How do you bind a surface where greasy side chains sit among carboxylates? Covering the first is usually favorable, while stripping water from the second is costly. That is the problem posed by this site on a TIGR04076 family protein from an Asgard group archaeon.

Target: MAKKYPVKITIVRKFSSEEVFGHEHYYPDGRKSTLCPHFDENEEIIIDHAYIDLPSDWPCSWAWMDLWKDLSVLSLGGDFSHTEPRITYTTCRDGTKPVVFKLERIEEEEE

Starting antibody Fv: VH: EVQLVESGGGVVQPGGSLRLSCAASGFTFSYFSMHWVRQAPGKGLEWVSVISSSGDDTYYADSVKGRFSISRDDSKNSLYLQMNSLRTEDTALYYCAKNPSYTKGGITRFIPGLGVWGQGTTVTVSS VL: QSVLTQPPSASGTPGQRVTISCSGSSSNIGDRILNWYQQLPGTAPKLLIYSGDRRPSGVPDRFSGSKSGTSASLAISGLQSEDEADYYCAATGRGKTIVFGGGTKLTVL

Computed backbone of the complex, before any changes:
């Protein structure tokens, strides 16, 4: 089996709908759109390795789909060309109140 | 068993220096941000400083900025607070703390804030 | 310093519900993470509520939290004598700093 690495996910920033649109934004049902309710800014999440299936306590299934490919690359020892080794940044697909994630492969010295 | 044990407190004169240590065990130290919090006798809690899990980011309360320096040594599972130019108002019980974490459903979440605390070490600054 | 305002004291009788308020401004409570801490006499503080309304493992469900706008509230139902303690709200600030409220001494009559 290929070696798999844990990946740390950091919630770098949440953007409000007001920040995105430059004015208040509302859902079609009239509720005010503000901030993502699923993640807290500066929260960190560790995944022991990339999963095919959504982990049962993962906060937002849409964000899982957005992160899954990058998690898989990092977990399997890959790197991205535009960031430091073991690190990448990405966002969720909710363009009305996006969340920015930092993803970092954890490598520990073998004893 | 998660344990945090502070040491290095003592009595110093104003203008003096002390270095506090916090020895950690029972968890993977490198995964956690670490904090110092103090409590003056008979007073409330005052946050002092934080260092990120990577060690790359440090933040300080305005009352100590420029005088205190937080650091960590992950190979020794230890957190430090170097306190310089001490003042009488720095007299307090100093706690270290790690941020909260929760493992459920195949993931571990690390929440900003203060989770498990040590028992504290006393610093007295008096002339 | 930033100010989180708590009443200096609160009281209740066993079995009753007591609430402790925490008031701030948009710059310190707003969209920030809000936690509550219990400090029993002579002991280190303990995390009681995190992220506004979540309980850590081991905290009874008679403790609950809420947060709205620039205010937060800790509720203790079924008050017991061992709940007599100091309670602090704390907010995580921009730049990852933490601000504590002044604390509330809860007395069980």
């Amino acid at each position: 089996m290929a070696k798999k690495y844990p990946v740390k996910i950091t919630i770098v920033r949440k953007f409000s709908s007001e920040e995105v649109f430059g004015h208040e934004h509302y859902y079609p049902d009239g509720r005010k759109s503000t901030l993502c309710p699923h993640f807290d800014e500066n929260e960190e999440i560790i995944i022991d390795h990339a999963y095919i299936d959504l982990p049962s306590d993962w906060p937002c299934s849409w964000a899982w789909m957005d992160l899954w490919k990058d998690l898989s690359v990092l977990s399997l020892g890959g790197d991205f060309s535009h960031t430091e080794p073991r690190i990448t940044y990405t966002t969720c697909r909710d363009g009305t109140k996006p969340v920015v994630f930092k993803l970092e492969r954890i490598e520990e010295e073998e004893e | 068993e998660v344990q945090l044990v502070e040491s290095g407190g003592g009595v110093v004169q104003p203008g003096g220096s002390l270095r506090l240590s916090c020895a950690a065990s029972g968890f993977t130290f490198s995964y956690f941000s670490m904090h110092w919090v103090r409590q003056a006798p008979g007073k409330g809690l005052e946050w002092v400083s934080v260092i990120s899990s990577s060690g790359d980011d440090t933040y300080y309360a305005d009352s100590v900025k420029g005088r205190f320096s937080i650091s960590r040594d992950d190979s020794k599972n230890s957190l430090y607070l170097q306190m310089n130019s001490l003042r009488t108002e720095d007299t307090a019980l100093y706690y270290c703390a790690k941020n909260p974490s929760y493992t459920k459903g195949g993931i571990t979440r690390f929440i900003p804030g203060l989770g498990v605390w040590g028992q504290g070490t006393t610093v007295t600054v008096s002339s | 310093q930033s100010v989180l305002t708590q009443p200096p004291s609160a009281s209740g009788t066993p079995g009753q519900r007591v609430t402790i308020s925490c008031s701030g401004s948009s710059s310190n409570i707003g969209d920030r993470i809000l936690n509550w801490y219990q400090q029993l006499p002579g002991t280190a503080p303990k995390l009681l509520i995190y992220s506004g309304d979540r309980r850590p493992s081991g905290v009874p469900d008679r403790f609950s939290g809420s947060k709205s706008g620039t205010s937060a509230s800790l509720a203790i139902s079924g008050l017991q004598s061992e709940d007599e303690a100091d309670y602090y709200c704390a907010a995580t600030g921009r730049g990852k700093t933490i601000v504590f409220g002044g604390g509330t001494k809860l007395t069980v009559l």

Every structure and binding effect here is computed, not measured. Antibody residues carry HC or LC for heavy or light chain, and unlabeled residues belong to the target. Numbering runs sequentially along each chain, without an antibody scheme.

In the starting model, our first incumbent, CDR-H3 lies along a target strand: HC Thr108 and HC Phe110 form backbone hydrogen bonds with Ile46 and Glu44, respectively.

The first candidate, HC p.Ile107Arg + HC p.Pro112His, is predicted to diminish binding severely. HC Ile107 normally nestles against Ile45, Ile47, Pro55, Asp57 and Trp58, while HC Pro112 rests on Asn42 and Glu43. The edited complex cannot be modelled reliably. Putting a charge into that mostly hydrophobic patch is a plausible cause, but the edits are not separated.

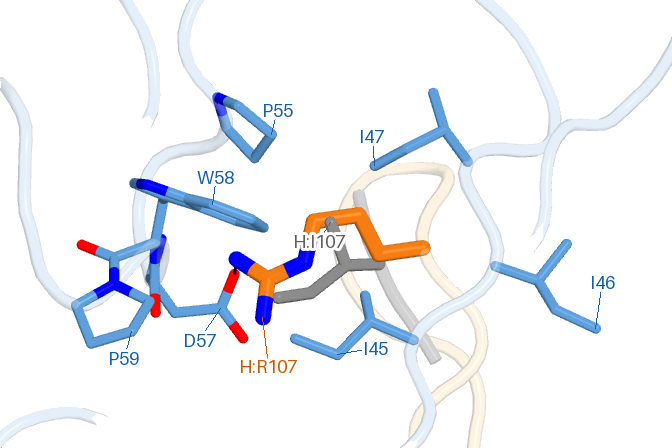
HC p.Ile107Arg, with the old side chain gray, the new one orange, and target residues including Ile45, Ile47 and Trp58 blue. Each close-up shows one of several predicted models, with close polar atoms joined by dashes; the description keeps to bonds found in a majority of the models.

HC p.Gly106Asn is predicted to be tolerated, without displacing the incumbent. Where glycine only grazes Tyr51, asparagine leans on it and forms a backbone bond with Asp48. HC Lys104 also gains a salt bridge to Asp57. However, HC Gly105 loses its backbone bond to Ser56 and HC Ile107 leaves Ile45, so the changes may cancel.

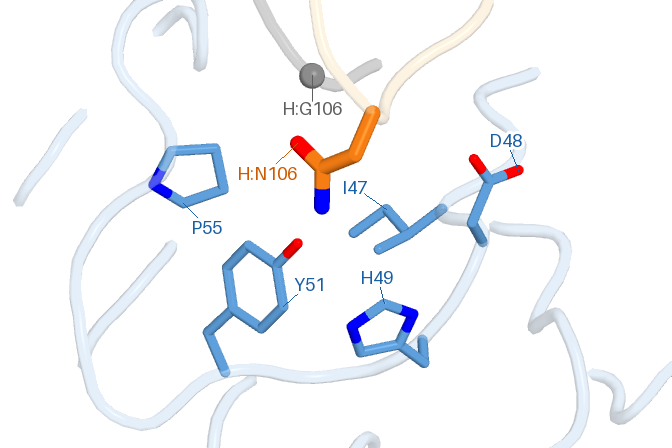
HC p.Gly106Asn with target Asp48, His49 and Tyr51.

HC p.Ser30Arg + LC p.Lys96Arg gives a predicted gain and becomes the incumbent. In CDR-H1, HC Arg30 brushes Ile106, where serine had no lasting contact. In CDR-L3, LC Arg96 sits against Asn42 as lysine did. Elsewhere, HC Arg109 gains a hydrogen bond to the His38 backbone. Extra positive charge may suit this acidic target, though neither edit can be credited alone.

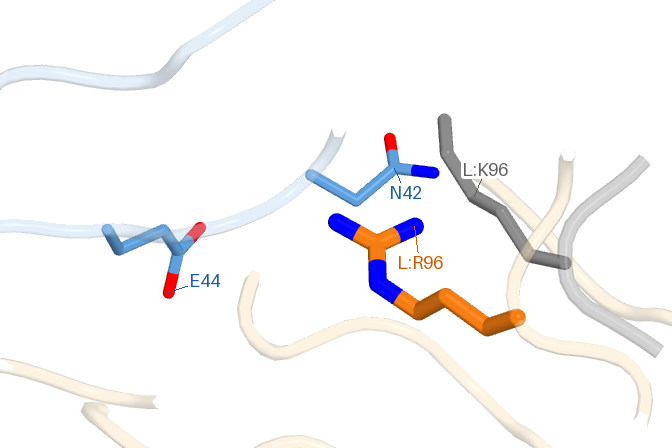
LC p.Lys96Arg beside target Asn42 and Glu44.

HC p.Tyr31Trp + HC p.Ser53Arg is predicted to be very damaging. The tyrosine covers Ile46 and Ile106, whereas tryptophan finds no stable contact. In CDR-H2, the serine hydrogen-bonds to both Lys8 and Glu44. Arginine makes a salt bridge with Glu44 but brings its charge close to Lys8. Lost packing and repulsion could both contribute.

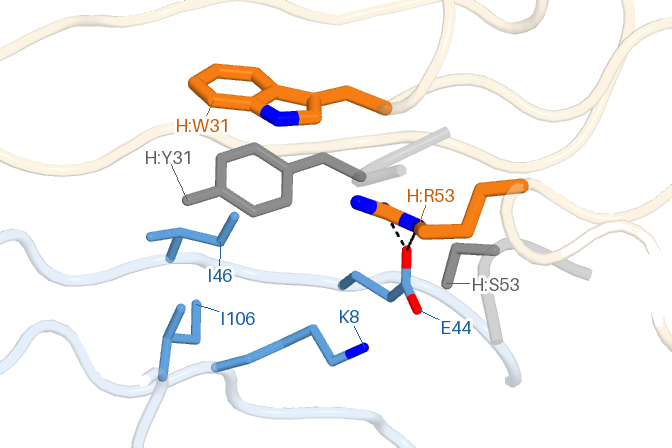
HC p.Tyr31Trp + HC p.Ser53Arg with target Lys8, Glu44, Ile46 and Ile106.

For HC p.Thr108Tyr, the result is a predicted loss. The backbone bond to Ile46 survives, and the ring adds packing against Ile46 and Asp48. These contacts do not explain the loss, but they show that touching more of the target need not help.

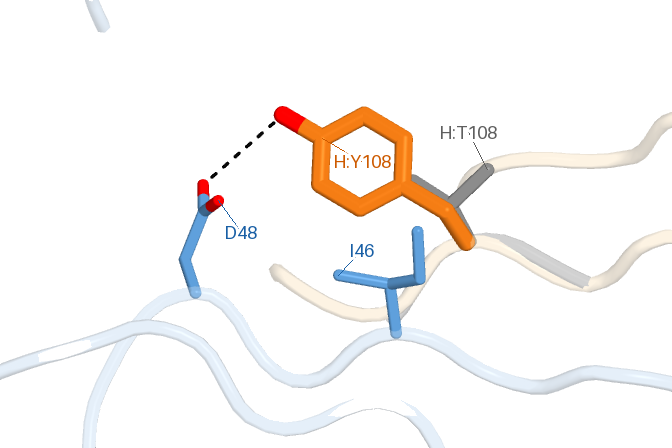
HC p.Thr108Tyr alongside target Ile46 and Asp48.

HC p.Pro112Phe + LC p.Gly30Glu is predicted to diminish binding. Phenylalanine keeps proline's contact with Asn42 but drops Glu43, and LC position 30 has no steady partner either way. HC Arg109 loses its His38 bond, although HC Arg30 now reaches Glu108 and LC Arg96 hydrogen-bonds to Asn42. Either a disturbed CDR-H3 or the added negative charge might be responsible.

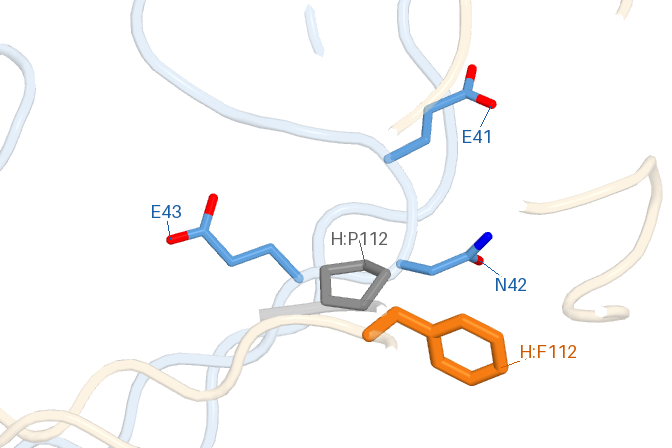
HC p.Pro112Phe near target Glu41, Asn42 and Glu43.

HC p.Arg109Leu brings a large predicted loss. Arginine pairs with Glu43 and donates a hydrogen bond to the His38 backbone; leucine can do neither and settles against Ile45. Despite new hydrogen bonds elsewhere, HC Ile107, HC Ile111 and HC Pro112 each lose a contact, and LC Arg96 approaches the like-charged Lys8. This single edit suggests that the arginine anchors the loop.

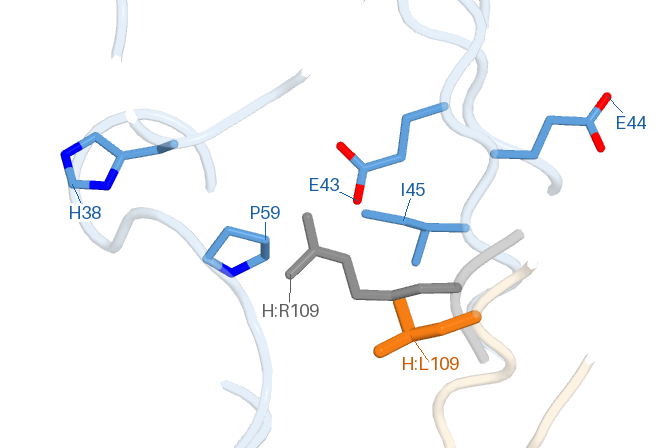
HC p.Arg109Leu among target His38, Glu43, Ile45 and Pro59.

HC p.Thr108Glu + LC p.Asp31Asn is predicted to diminish binding sharply. Both positions keep their contacts, the backbone bond to Ile46 and the packing against Leu35, respectively. Yet HC Arg109 lets go of His38, HC Ile111 of Glu43 and HC Pro112 of Asn42, while new salt bridges join HC Asp56 to Arg86 and HC Asp57 to Lys102. The antibody appears to shift, perhaps because glutamate is unwelcome along an acidic stretch.

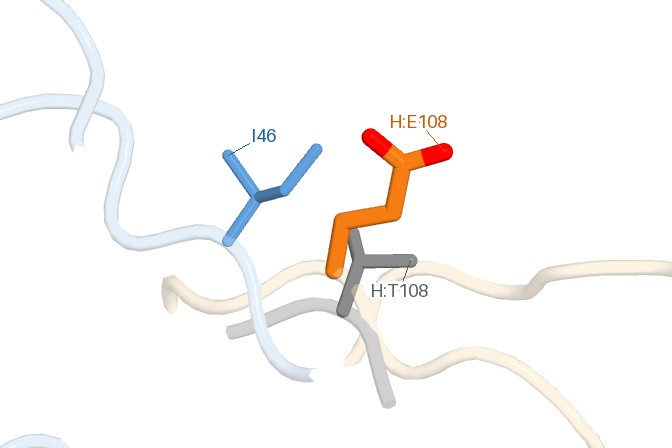
HC p.Thr108Glu next to target Ile46.

With HC p.Gly106Asn + HC p.Pro112Asn, predicted binding is essentially unchanged, and the incumbent stays. HC Asn106 bonds to the backbones of Asp48 and His49, where glycine had no steady contact. HC Asn112 keeps Asn42 and trades Glu43 packing for a bond to the Glu41 backbone. Possibly offsetting this, HC Tyr31 loses Ile106, HC Ser53 loses Lys8 and HC Ile107 loses Ile45.

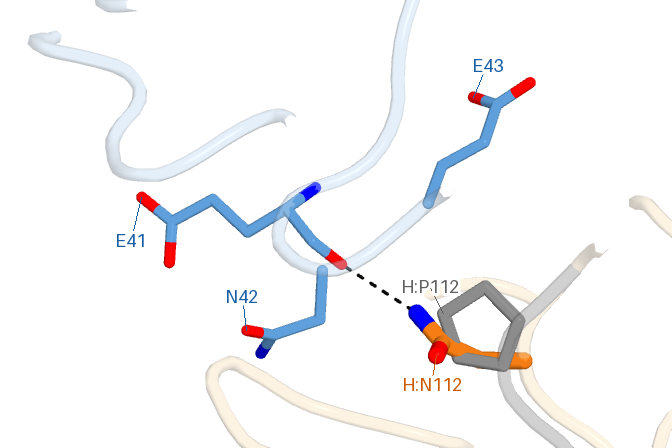
HC p.Pro112Asn with target Glu41, Asn42 and Glu43.

HC p.Gly105Arg + HC p.Gly106Ala is predicted to be highly damaging. In the incumbent, HC Gly105 forms a backbone bond with Ser56; the candidate has no trustworthy bound arrangement to compare. The loop may need glycine's compactness or unusual backbone angles. Since HC position 106 accepts asparagine, suspicion falls more on HC position 105, without proof.

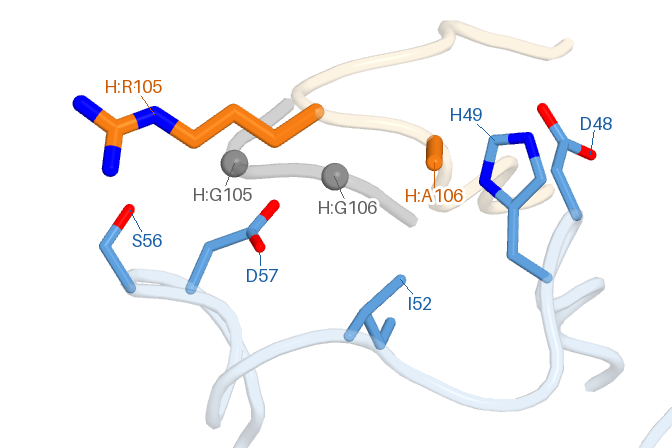
HC p.Gly105Arg + HC p.Gly106Ala near target Asp48, His49, Ser56 and Asp57.

HC p.Ile107Met + HC p.Ile111Arg is predicted to boost binding, and both edits join the incumbent. Methionine, flexible and nonpolar, retains all of isoleucine's partners around Trp58. HC Arg111 replaces packing against Glu43 with a salt bridge to Asp40, a seemingly better match for this acidic loop. HC Tyr102 also gains a hydrogen bond to Asp57, and HC Gly106 a backbone bond to Asp48. The credit belongs to the pair.

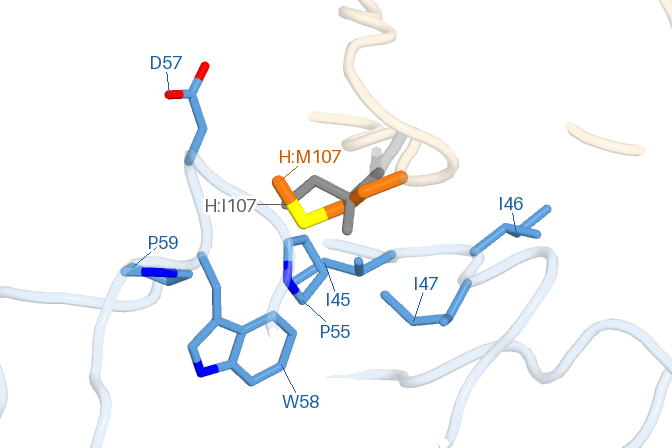
HC p.Ile107Met among target Ile45, Ile47, Pro55 and Trp58.

HC p.Pro112Met is predicted to be neutral and is not kept. Methionine holds Asn42 and gives up Glu43. Phenylalanine did the same, so losing that contact alone probably does not account for the earlier candidate's loss.

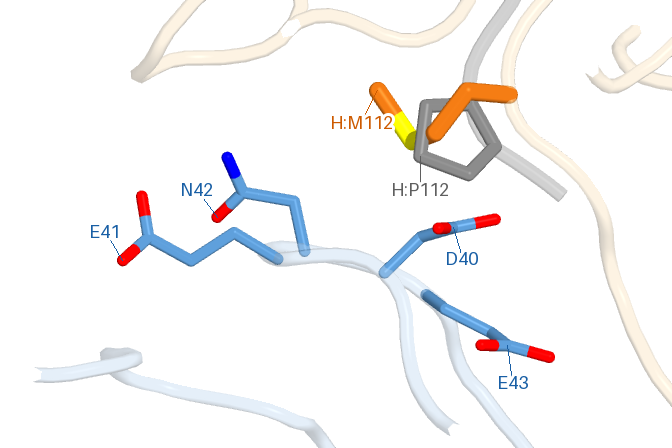
HC p.Pro112Met beside target Asp40, Glu41, Asn42 and Glu43.

HC p.Gly106Asn, tried on the present incumbent, is predicted to be advantageous and is carried forward. Glycine and asparagine both make the backbone bond to Asp48, so the contacts leave the gain unexplained. The same edit was merely tolerated on the starting design, suggesting that its value depends on the surrounding sequence.

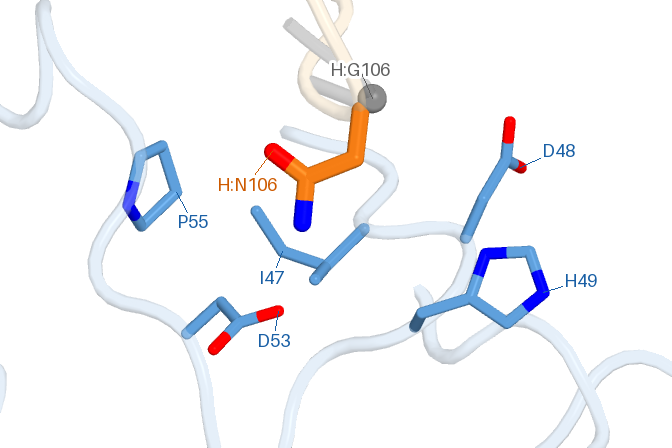
HC p.Gly106Asn with target Ile47, Asp48, His49 and Asp53.

HC p.Ser33Thr + LC p.Asp31Tyr leaves predicted binding about level, so the incumbent stands. HC position 33 has no persistent target contact before or after. LC Tyr31 keeps Leu35, adds Ser16 and hydrogen-bonds to Glu18, but that wider reach yields no evident benefit.

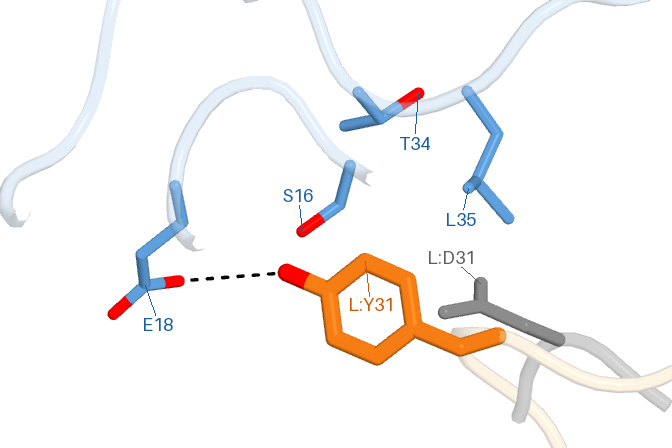
LC p.Asp31Tyr near target Ser16, Glu18 and Leu35.

The best design overall carries HC p.Ser30Arg + HC p.Gly106Asn + HC p.Ile107Met + HC p.Ile111Arg + LC p.Lys96Arg. It shows a large predicted gain over the start, with a confidently modelled interface.

Final design: VH: EVQLVESGGGVVQPGGSLRLSCAASGFTFRYFSMHWVRQAPGKGLEWVSVISSSGDDTYYADSVKGRFSISRDDSKNSLYLQMNSLRTEDTALYYCAKNPSYTKGNMTRFRPGLGVWGQGTTVTVSS VL: QSVLTQPPSASGTPGQRVTISCSGSSSNIGDRILNWYQQLPGTAPKLLIYSGDRRPSGVPDRFSGSKSGTSASLAISGLQSEDEADYYCAATGRGRTIVFGGGTKLTVL

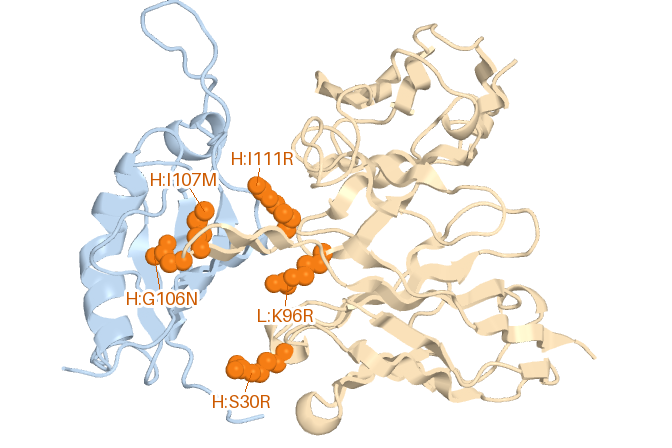
The whole final complex, with the target pale blue, the antibody pale orange, and side chains that differ from the start as orange spheres.

For this target, the predictions favor a CDR-H3 that pairs backbone to backbone with Glu44, Ile46 and Asp48, through HC Phe110, HC Thr108 and HC Asn106. Its side chains should match the local chemistry: nonpolar at HC position 107 for the Ile45, Ile47, Pro55 and Trp58 patch, and arginine at HC position 109 for Glu43 and the His38 backbone. HC Arg111, favored together with HC Met107, bridges Asp40 and Glu43 in the final model. Around that core, they favor keeping HC Tyr31 over Ile46 and the small, polar HC Ser53 by Glu44, along with the HC Arg30 and LC Arg96 pair. HC position 112 and LC position 31 allow some variety.

The clearest predicted liabilities are leucine at HC position 109 and tyrosine at HC position 108. Paired edits also caution against charge in the hydrophobic patch, added carboxylates, a cation beside Lys8, and replacing HC Gly105.